# Reshaping a minibinder for a Sphingomonas gene transfer agent protein

A leucine at the end of a strand offers a greasy foothold on this target, a gene transfer agent protein from Sphingomonas. Around it lie phenylalanines, basic side chains and, farther along, a loop carrying aspartates.

The target sequence, which may be one domain of the protein: MTVRDTILAAIVAALAPLAPEVELEPAGDPIDFPALGITDSGHRVLEREVDITRRVMTVTVDGFVEGEGGLAPTAARNRLHAAVVAALLDDGTLGGTVELIEDADARLFAAQLSSKRRLGFAQDFDVQFTTARADPALAA

The starting binder, 80 residues with three helices: DERERRRQAALVRIAKRLLEWATRLEREEGEPVDPREVGMVFARDLLGYDEEESRAFFEREMAEVEARYEAARARRAARA

Co-folded model of the target and the binder:
Amino acid sequence: MTVRDTILAAIVAALAPLAPEVELEPAGDPIDFPALGITDSGHRVLEREVDITRRVMTVTVDGFVEGEGGLAPTAARNRLHAAVVAALLDDGTLGGTVELIEDADARLFAAQLSSKRRLGFAQDFDVQFTTARADPALAA
Amino acid sequence: DERERRRQAALVRIAKRLLEWATRLEREEGEPVDPREVGMVFARDLLGYDEEESRAFFEREMAEVEARYEAARARRAARA
Repeated sequence: MTVRDTILAAIVAALAPLAPEVELEPAGDPIDFPALGITDSGHRVLEREVDITRRVMTVTVDGFVEGEGGLAPTAARNRLHAAVVAALLDDGTLGGTVELIEDADARLFAAQLSSKRRLGFAQDFDVQFTTARADPALAA
Repeated sequence: DERERRRQAALVRIAKRLLEWATRLEREEGEPVDPREVGMVFARDLLGYDEEESRAFFEREMAEVEARYEAARARRAARA
């Protein structure tokens, strides 16, 4: 299992208690709400050293709630968003799986299609980890 | 600039999730929702695209949304 797979699994595990639907790389629209989707948005190289490469992975968490207008659905979305951030930033290292995880930009939205209304967020996280210089799958 | 690129990417990502929702509502729940119309309106109103740009956006992004929708439907059917 690659270090990247291990990181994504840790994120899924941390978020699993927060919603009935939590899916890595969601295949389509969620069925059960609240719902969380986790997307690997790539990485960049932060620093190269003789034997290692430091990397920053961007992981995006999308969250959705459904409901009519008013304070209750907005509050539910905001609670879910806060819970996601708290769960992933708990000790700052995903239980030692990574060197650092930090929240980055977030986007909030509400949309109505026909008689259905949905509120959600997309929160980016910057995840720092180090690999062997010649092997991006091998934690170092 | 990098901040604007990130903002645009985020808006495109949201648009794709909206298109996935519209597609499911039309096909599985029978709602009077047209994913093409949703995509064209989003491109115009949120991304500031003209008609040609909106059509290109819809064609580009909807192909991926359709592929993801069909793959998800097939996986659900295989598990049932």

Every structure, and every gain or loss of binding described here, is a computational estimate and not a measurement. All substitutions are in the binder, and each variant is compared with the baseline, the best design up to that point.

## Helix 3 and the surface around the target's Leu113

Suppose arginine 75 is changed to tyrosine. What happens to binding? It probably weakens. Arg75, on helix 3, only grazes the target's Ala27, and the variant cannot be placed reliably on the target. So light a contact does not explain the loss.

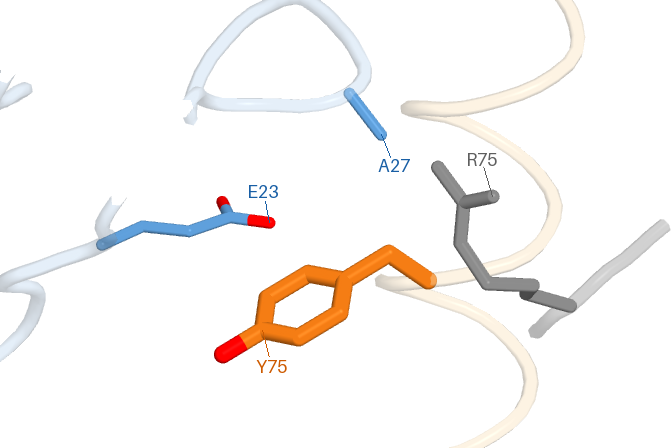
Arginine 75 to tyrosine, overlaid on the baseline pose near the target's Glu23 and Ala27, with the old side chain gray, the new one orange and target residues blue. Throughout, dashed lines are the polar contacts of just the one model drawn; the description keeps to bonds found in a majority of the models.

Does the alanine 22 to phenylalanine variant lose affinity? Yes, it is predicted to lose a great deal. Ala22, on helix 1, brushes the target's Leu113. The variant has no dependable binding mode, perhaps because a ring does not fit where a methyl group sits.

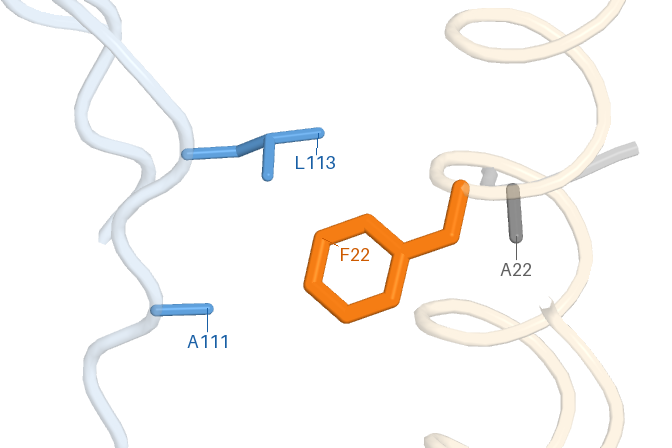
Alanine 22 to phenylalanine, beside the target's Ala111 and Leu113.

Do arginine 13 to asparagine and tryptophan 21 to isoleucine together make the binder stickier? No, less sticky in the model. On helix 1, Arg13 rests on the target's Thr60 and forms a salt bridge with its Asp124, while Trp21 spreads over target residues including Ala111, Leu113, Lys116 and Arg118. The variant's placement is uncertain. Both replacements offer less reach, and either could be responsible.

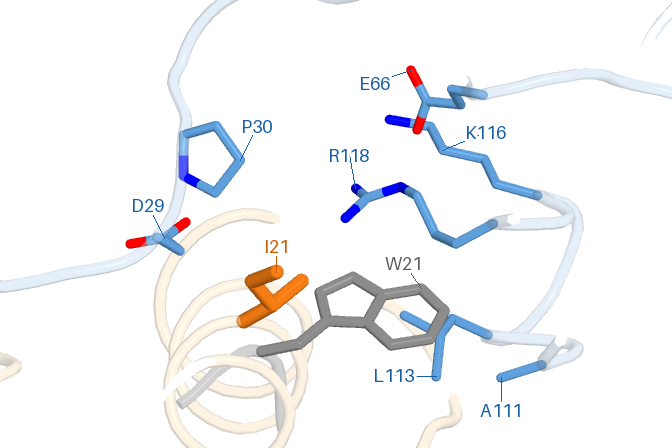
Tryptophan 21 to isoleucine, among the target's Ala111, Leu113, Lys116 and Arg118.

In the model, does arginine 68 to leucine tighten or loosen the complex? It loosens it greatly, leaving no trustworthy arrangement. Arg68, on helix 3, donates a hydrogen bond to the backbone of the target's Pro26 and leans on its Ala27. A leucine side chain cannot make that bond, which may cost the helix an anchor.

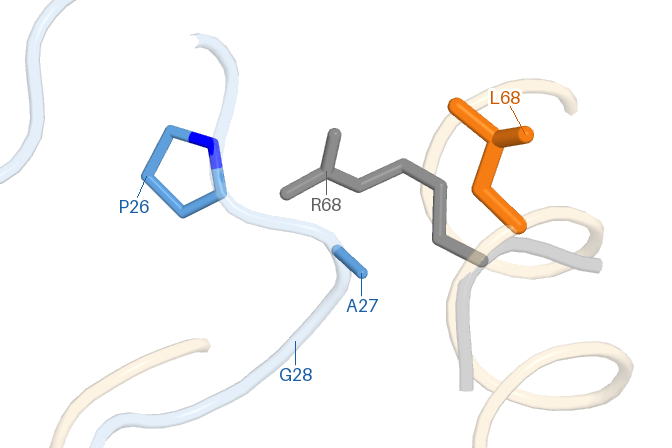
Arginine 68 to leucine, overlaid on the baseline pose by the target's Pro26, Ala27 and Gly28.

After leucine 25 to lysine, how well does the binder bind? Probably far less well. Leu25, on helix 1, lies against the target's Leu113 and Lys116. No convincing complex emerges for the variant, plausibly because it puts a positive charge next to a hydrophobic side chain and another lysine.

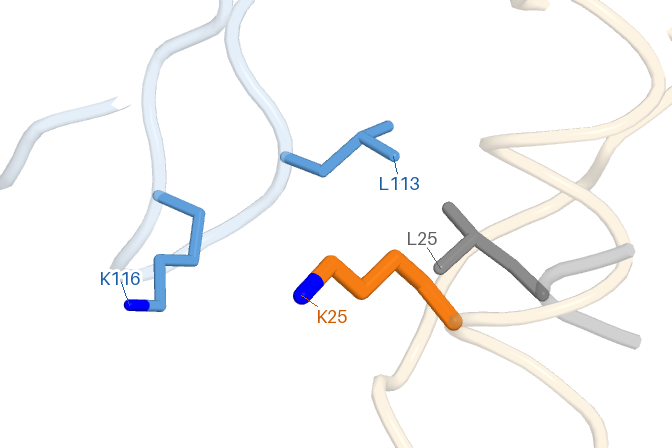
Leucine 25 to lysine, next to the target's Leu113 and Lys116.

Suppose valine 33 is changed to serine. What becomes of binding? It likely weakens. Val33, in the loop after helix 1, also touches the target's Leu113. A small polar serine presumably covers that leucine less well, although the variant's pose is too uncertain to tell. The starting design remains the baseline.

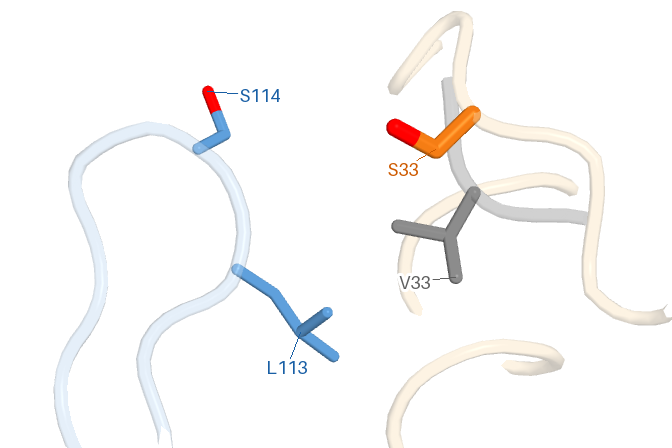
Valine 33 to serine, near the target's Leu113 and Ser114.

## Helix 1 across the target's strands

Does the variant combining alanine 10 to serine with proline 35 to leucine lose affinity? No, its predicted affinity rises sharply. Ala10, on helix 1, hardly reaches the target's Arg107, whereas serine hydrogen-bonds to it with little added bulk. Position 35, on helix 2, has no lasting target contact with either side chain, so any effect there may act through the binder's fold.

Elsewhere, the binder's Leu11 meets the target's Arg107, its Arg13 pairs with the target's Asp62, and its Phe42 takes over from Val33 against the target's Leu113. A close approach of like charges, binder Arg7 and target Arg107, also disappears. Neither substitution can be credited alone, and both enter the baseline.

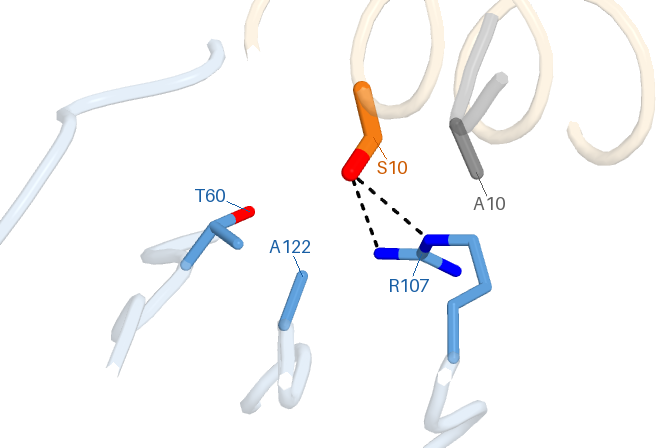
Alanine 10 to serine, with the target's Thr60, Arg107 and Ala122.

Does arginine 17 to methionine make the binder stickier? Yes, stickier by prediction. Arg17, midway along helix 1, touches the target's Pro26 and forms a salt bridge with its Asp62. Methionine instead nestles against the target's Asp29, Pro30 and Phe64, and the binder's Glu20 gains a hydrogen bond to the backbone of that Asp29. A flexible nonpolar chain seems to suit this junction of loop and strand, and Met17 joins the baseline.

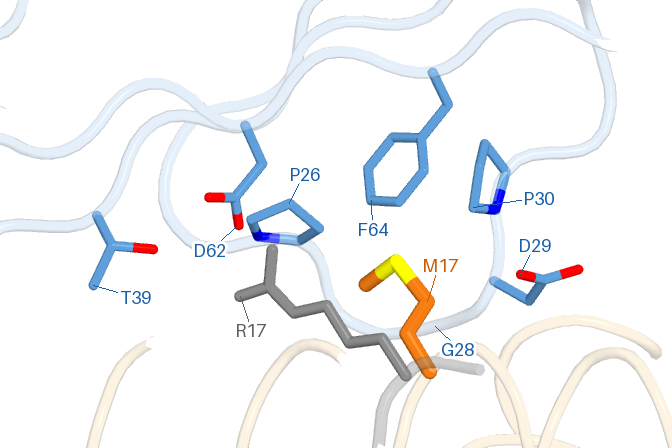
Arginine 17 to methionine, among the target's Pro26, Asp29, Pro30, Asp62 and Phe64.

Does serine 10 to glutamate tighten or loosen the modelled complex? It loosens it severely, and no reliable pose remains. Glutamate might seem a natural partner for the target's Arg107, to which the serine hydrogen-bonds. However, it may be too long for this spot, and the target's Asp62 and Asp124 nearby could repel it.

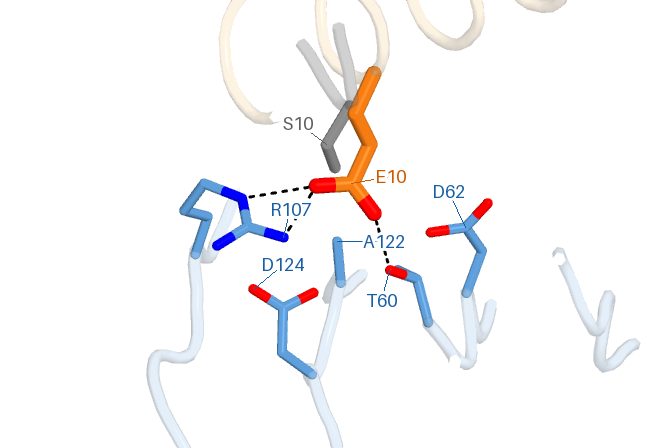
Serine 10 to glutamate, near the target's Asp62, Arg107 and Asp124.

After isoleucine 14 to methionine, how well does the binder hold on? Probably much less well. Both side chains reach from helix 1 to the target's Phe109, though the binder's Phe42 loses touch with the target's Ala111. Isoleucine's stiffer, branched shape may matter, but the contacts hardly account for so large a drop.

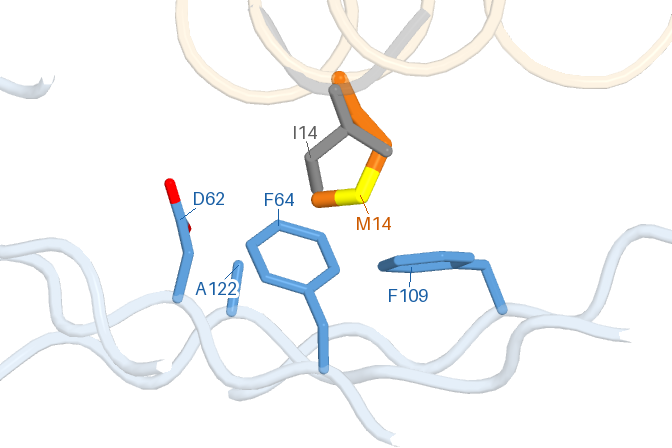
Isoleucine 14 to methionine, by the target's Phe64, Phe109 and Ala122.

Suppose arginine 6 to tyrosine and tryptophan 21 to glutamate are introduced together. What happens to binding? It probably weakens a great deal. Early in helix 1, Tyr6 keeps the arginine's contact with the target's Thr58 and adds its Ser41. Glu21 forms salt bridges with the target's Lys116 and Arg118, but loses the target's Ala111 and approaches its acidic Asp29 and Glu66. Charge pairs may be a poor exchange for a broad ring, though the tyrosine could contribute too.

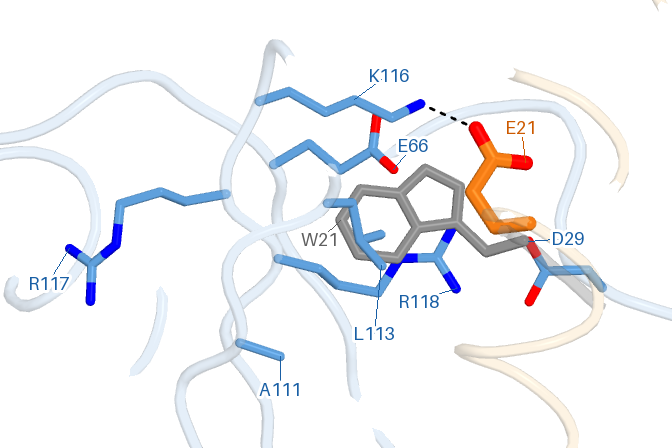
Tryptophan 21 to glutamate, among the target's Asp29, Glu66, Leu113, Lys116 and Arg118.

Does the variant with arginine 7 to tryptophan and tryptophan 21 to aspartate lose affinity? Yes, the computed loss is large, and its position on the target is unresolved. In the baseline, Arg7 on helix 1 lies along the target's Arg107, and Trp21 covers the patch around the target's Leu113. Every variant lacking Trp21 fares worse, which suggests the ring matters, but each carries a second substitution.

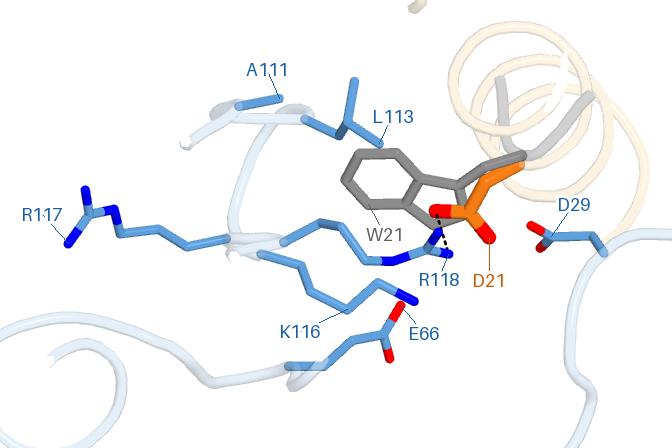
Tryptophan 21 to aspartate, with the target's Ala111, Leu113, Lys116 and Arg118.

## The target's Asp29 loop and Arg107 strand

Does arginine 76 to proline make the binder stickier? No, it is expected to be less sticky. Arg76, late in helix 3, rests against the target's Ile31, while proline makes no stable contact. The binder's Glu20 also loses its packing against the target's Gly28 and Asp29. Proline tends to disrupt helices, which could spread the effect along this loop.

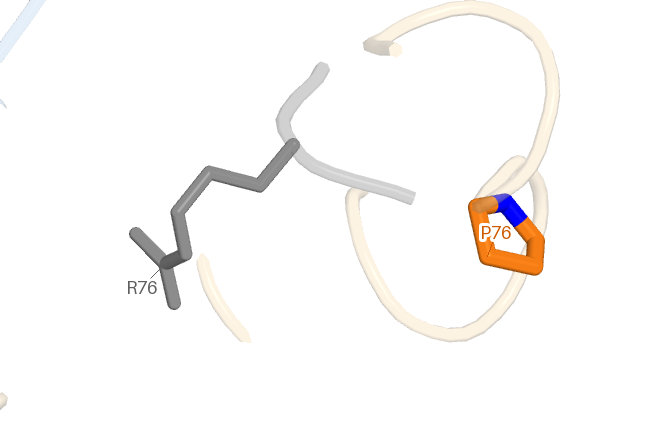
Arginine 76 to proline, with the baseline overlaid on the variant's pose and no target residue close enough to draw.

In the model, does leucine 11 to alanine tighten or loosen the complex? It loosens it. Leu11, on helix 1, presses against the target's Arg107, which alanine scarcely reaches, and the binder's Arg6 now sits near the like charge of the target's Arg44. Arginine has a nonpolar stem, and covering it appears useful.

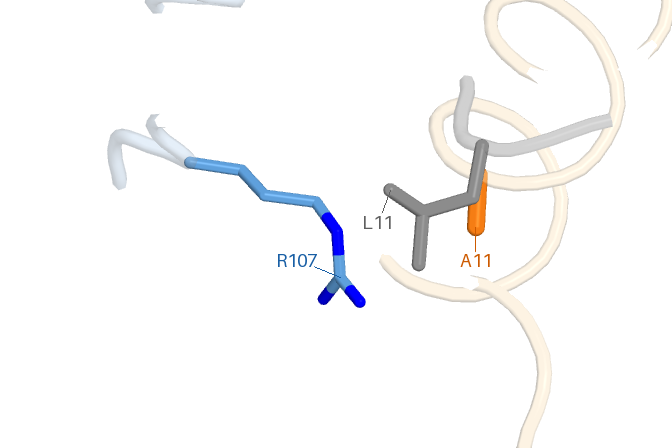
Leucine 11 to alanine, beside the target's Arg107.

After serine 10 to glutamine and leucine 11 to glutamate, how well does the binder bind? Probably far less well. Gln10 gives up the hydrogen bond to the target's Arg107 and merely skims its Thr39 and Asp62, while Glu11 finds no steady partner. The binder shifts, and its Ile14 leaves the target's Phe109. This fits a need for a small residue at position 10 and a nonpolar one at 11, without separating the two.

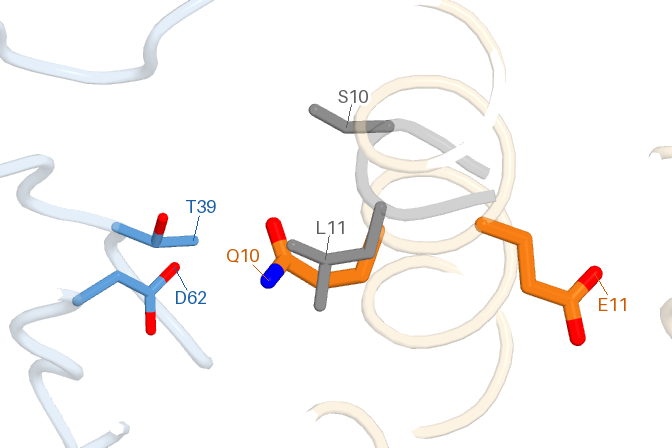
Serine 10 to glutamine and leucine 11 to glutamate, with the baseline overlaid on the variant's pose near the target's Thr39 and Asp62.

Suppose alanine 72 is changed to asparagine. What happens to binding? It likely improves. Ala72, on helix 3, only grazes the target's Asp29, whereas the longer amide hydrogen-bonds to that residue's backbone, a plausible source of the gain. The binder's Leu18 and Arg75 also pick up the target's Arg118 and Ile31, respectively, and its Met17 trades the target's Pro30 for Pro26. A salt bridge between binder Arg24 and target Asp29 is lost. Asn72 is carried into the baseline.

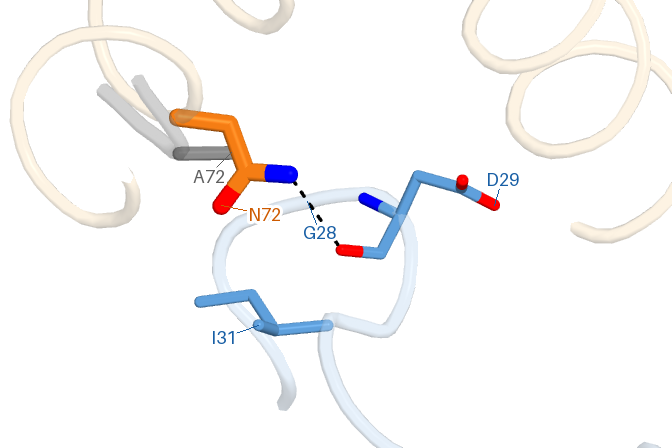
Alanine 72 to asparagine, by the target's Gly28, Asp29 and Ile31.

Does the variant pairing leucine 25 to phenylalanine with arginine 75 to tyrosine lose affinity? Yes, predicted affinity falls steeply. Phe25 keeps the target's Leu113 but exchanges its Lys116 for Ser114, and Tyr75 lets go of the target's Ile31. The binder moves, losing contacts with the target's Pro26, Gly28 and Arg118. The tyrosine alone is unfavorable in the starting design, but its share here is unknown.

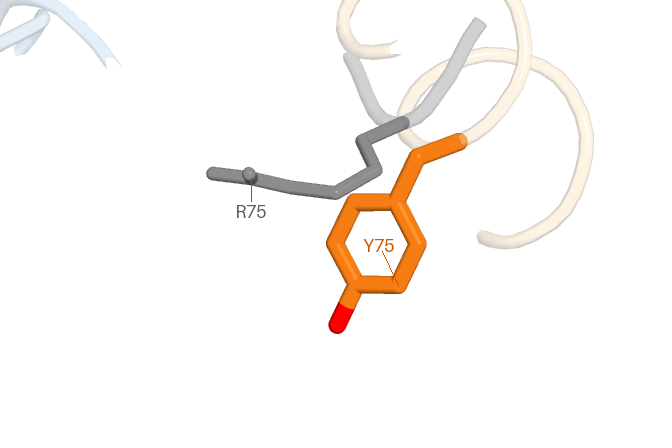
Arginine 75 to tyrosine, with the baseline overlaid on the variant's pose and no target residue within drawing range.

Does glutamate 20 to phenylalanine make the binder stickier? No, less sticky as modelled. The ring still lies against the target's Gly28 and Asp29, but cannot reproduce the glutamate's hydrogen bond to the backbone there, which may explain the decline. The binder's Arg24 regains its salt bridge, yet its Leu18, Phe42 and Leu46 lose contacts on the target's strands.

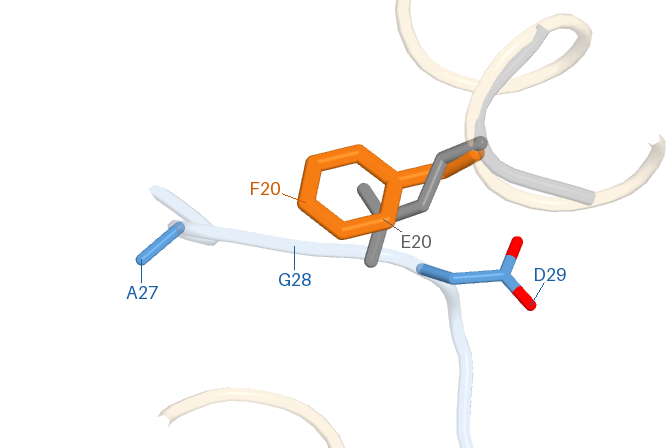
Glutamate 20 to phenylalanine, against the target's Ala27, Gly28 and Asp29.

After arginine 3 to threonine and leucine 11 to isoleucine, how well does the binder bind? Probably less well. Arg3, at the start of helix 1, forms a salt bridge with the target's Asp105 that threonine cannot replace. Ile11 still touches the target's Arg107, but the charge of the binder's Arg7 now comes close to that arginine. The missing salt bridge is a reasonable suspect, though the substitutions are not tested separately.

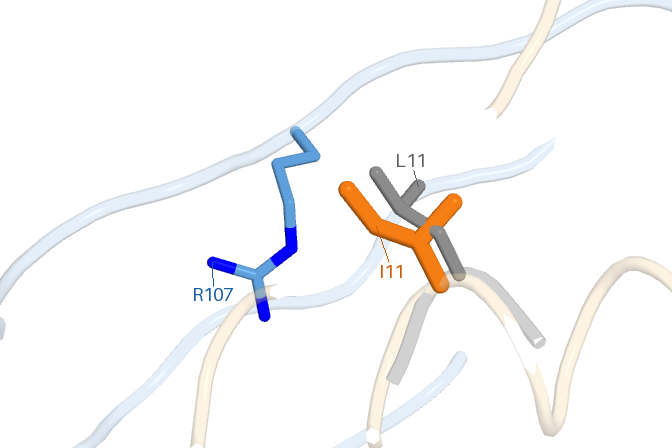
Leucine 11 to isoleucine, next to the target's Arg107.

## The whole interface

The best design overall carries alanine 10 to serine, arginine 17 to methionine, proline 35 to leucine and alanine 72 to asparagine. It is predicted to bind far better than the starting design, and its interface is modelled with confidence.

Its sequence: DERERRRQASLVRIAKMLLEWATRLEREEGEPVDLREVGMVFARDLLGYDEEESRAFFEREMAEVEARYEANRARRAARA

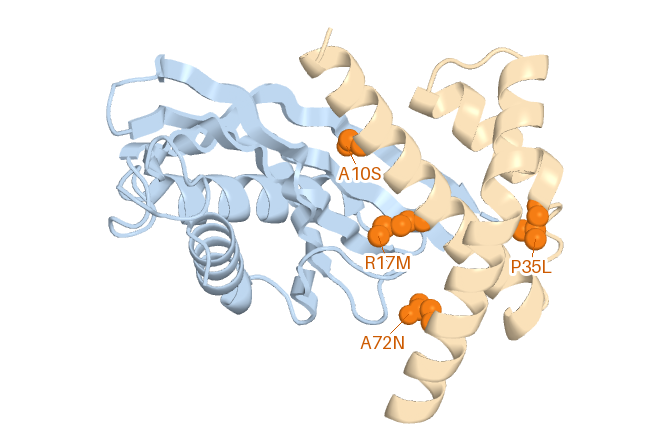
The final complex, with the target pale blue, the binder pale orange and side chains that differ from the start as orange spheres.

The predictions favor a nonpolar center on helix 1: branched Ile14 on the target's Phe109, flexible Met17 between its Pro26 and Phe64, and broad Trp21 with Leu25 over its Leu113 and Lys116. The binder's Leu18, Val38, Phe42 and Leu46 extend this surface. Beside the target's Arg107, they favor a small hydrogen-bonding residue at binder position 10 and a leucine at 11, although the gain with Ser10 is seen only together with Leu35.

At the rim, the predictions favor polar side chains. The binder's Glu20, Arg68 and Asn72 hydrogen-bond to the backbone of the target's Asp29 loop, its Arg75 and Arg76 lie against the target's Ile31, and its Arg3 and Arg13 pair with the target's Asp105 and Asp62.

In the binder, the predictions argue against long side chains at position 10, bulk at 22, methionine at 14, charge at 25 and probably at 11 and 21, tyrosine at 75 and proline at 76. They also disfavor trading the hydrogen-bonding side chains at 20 and 68 for hydrophobic ones.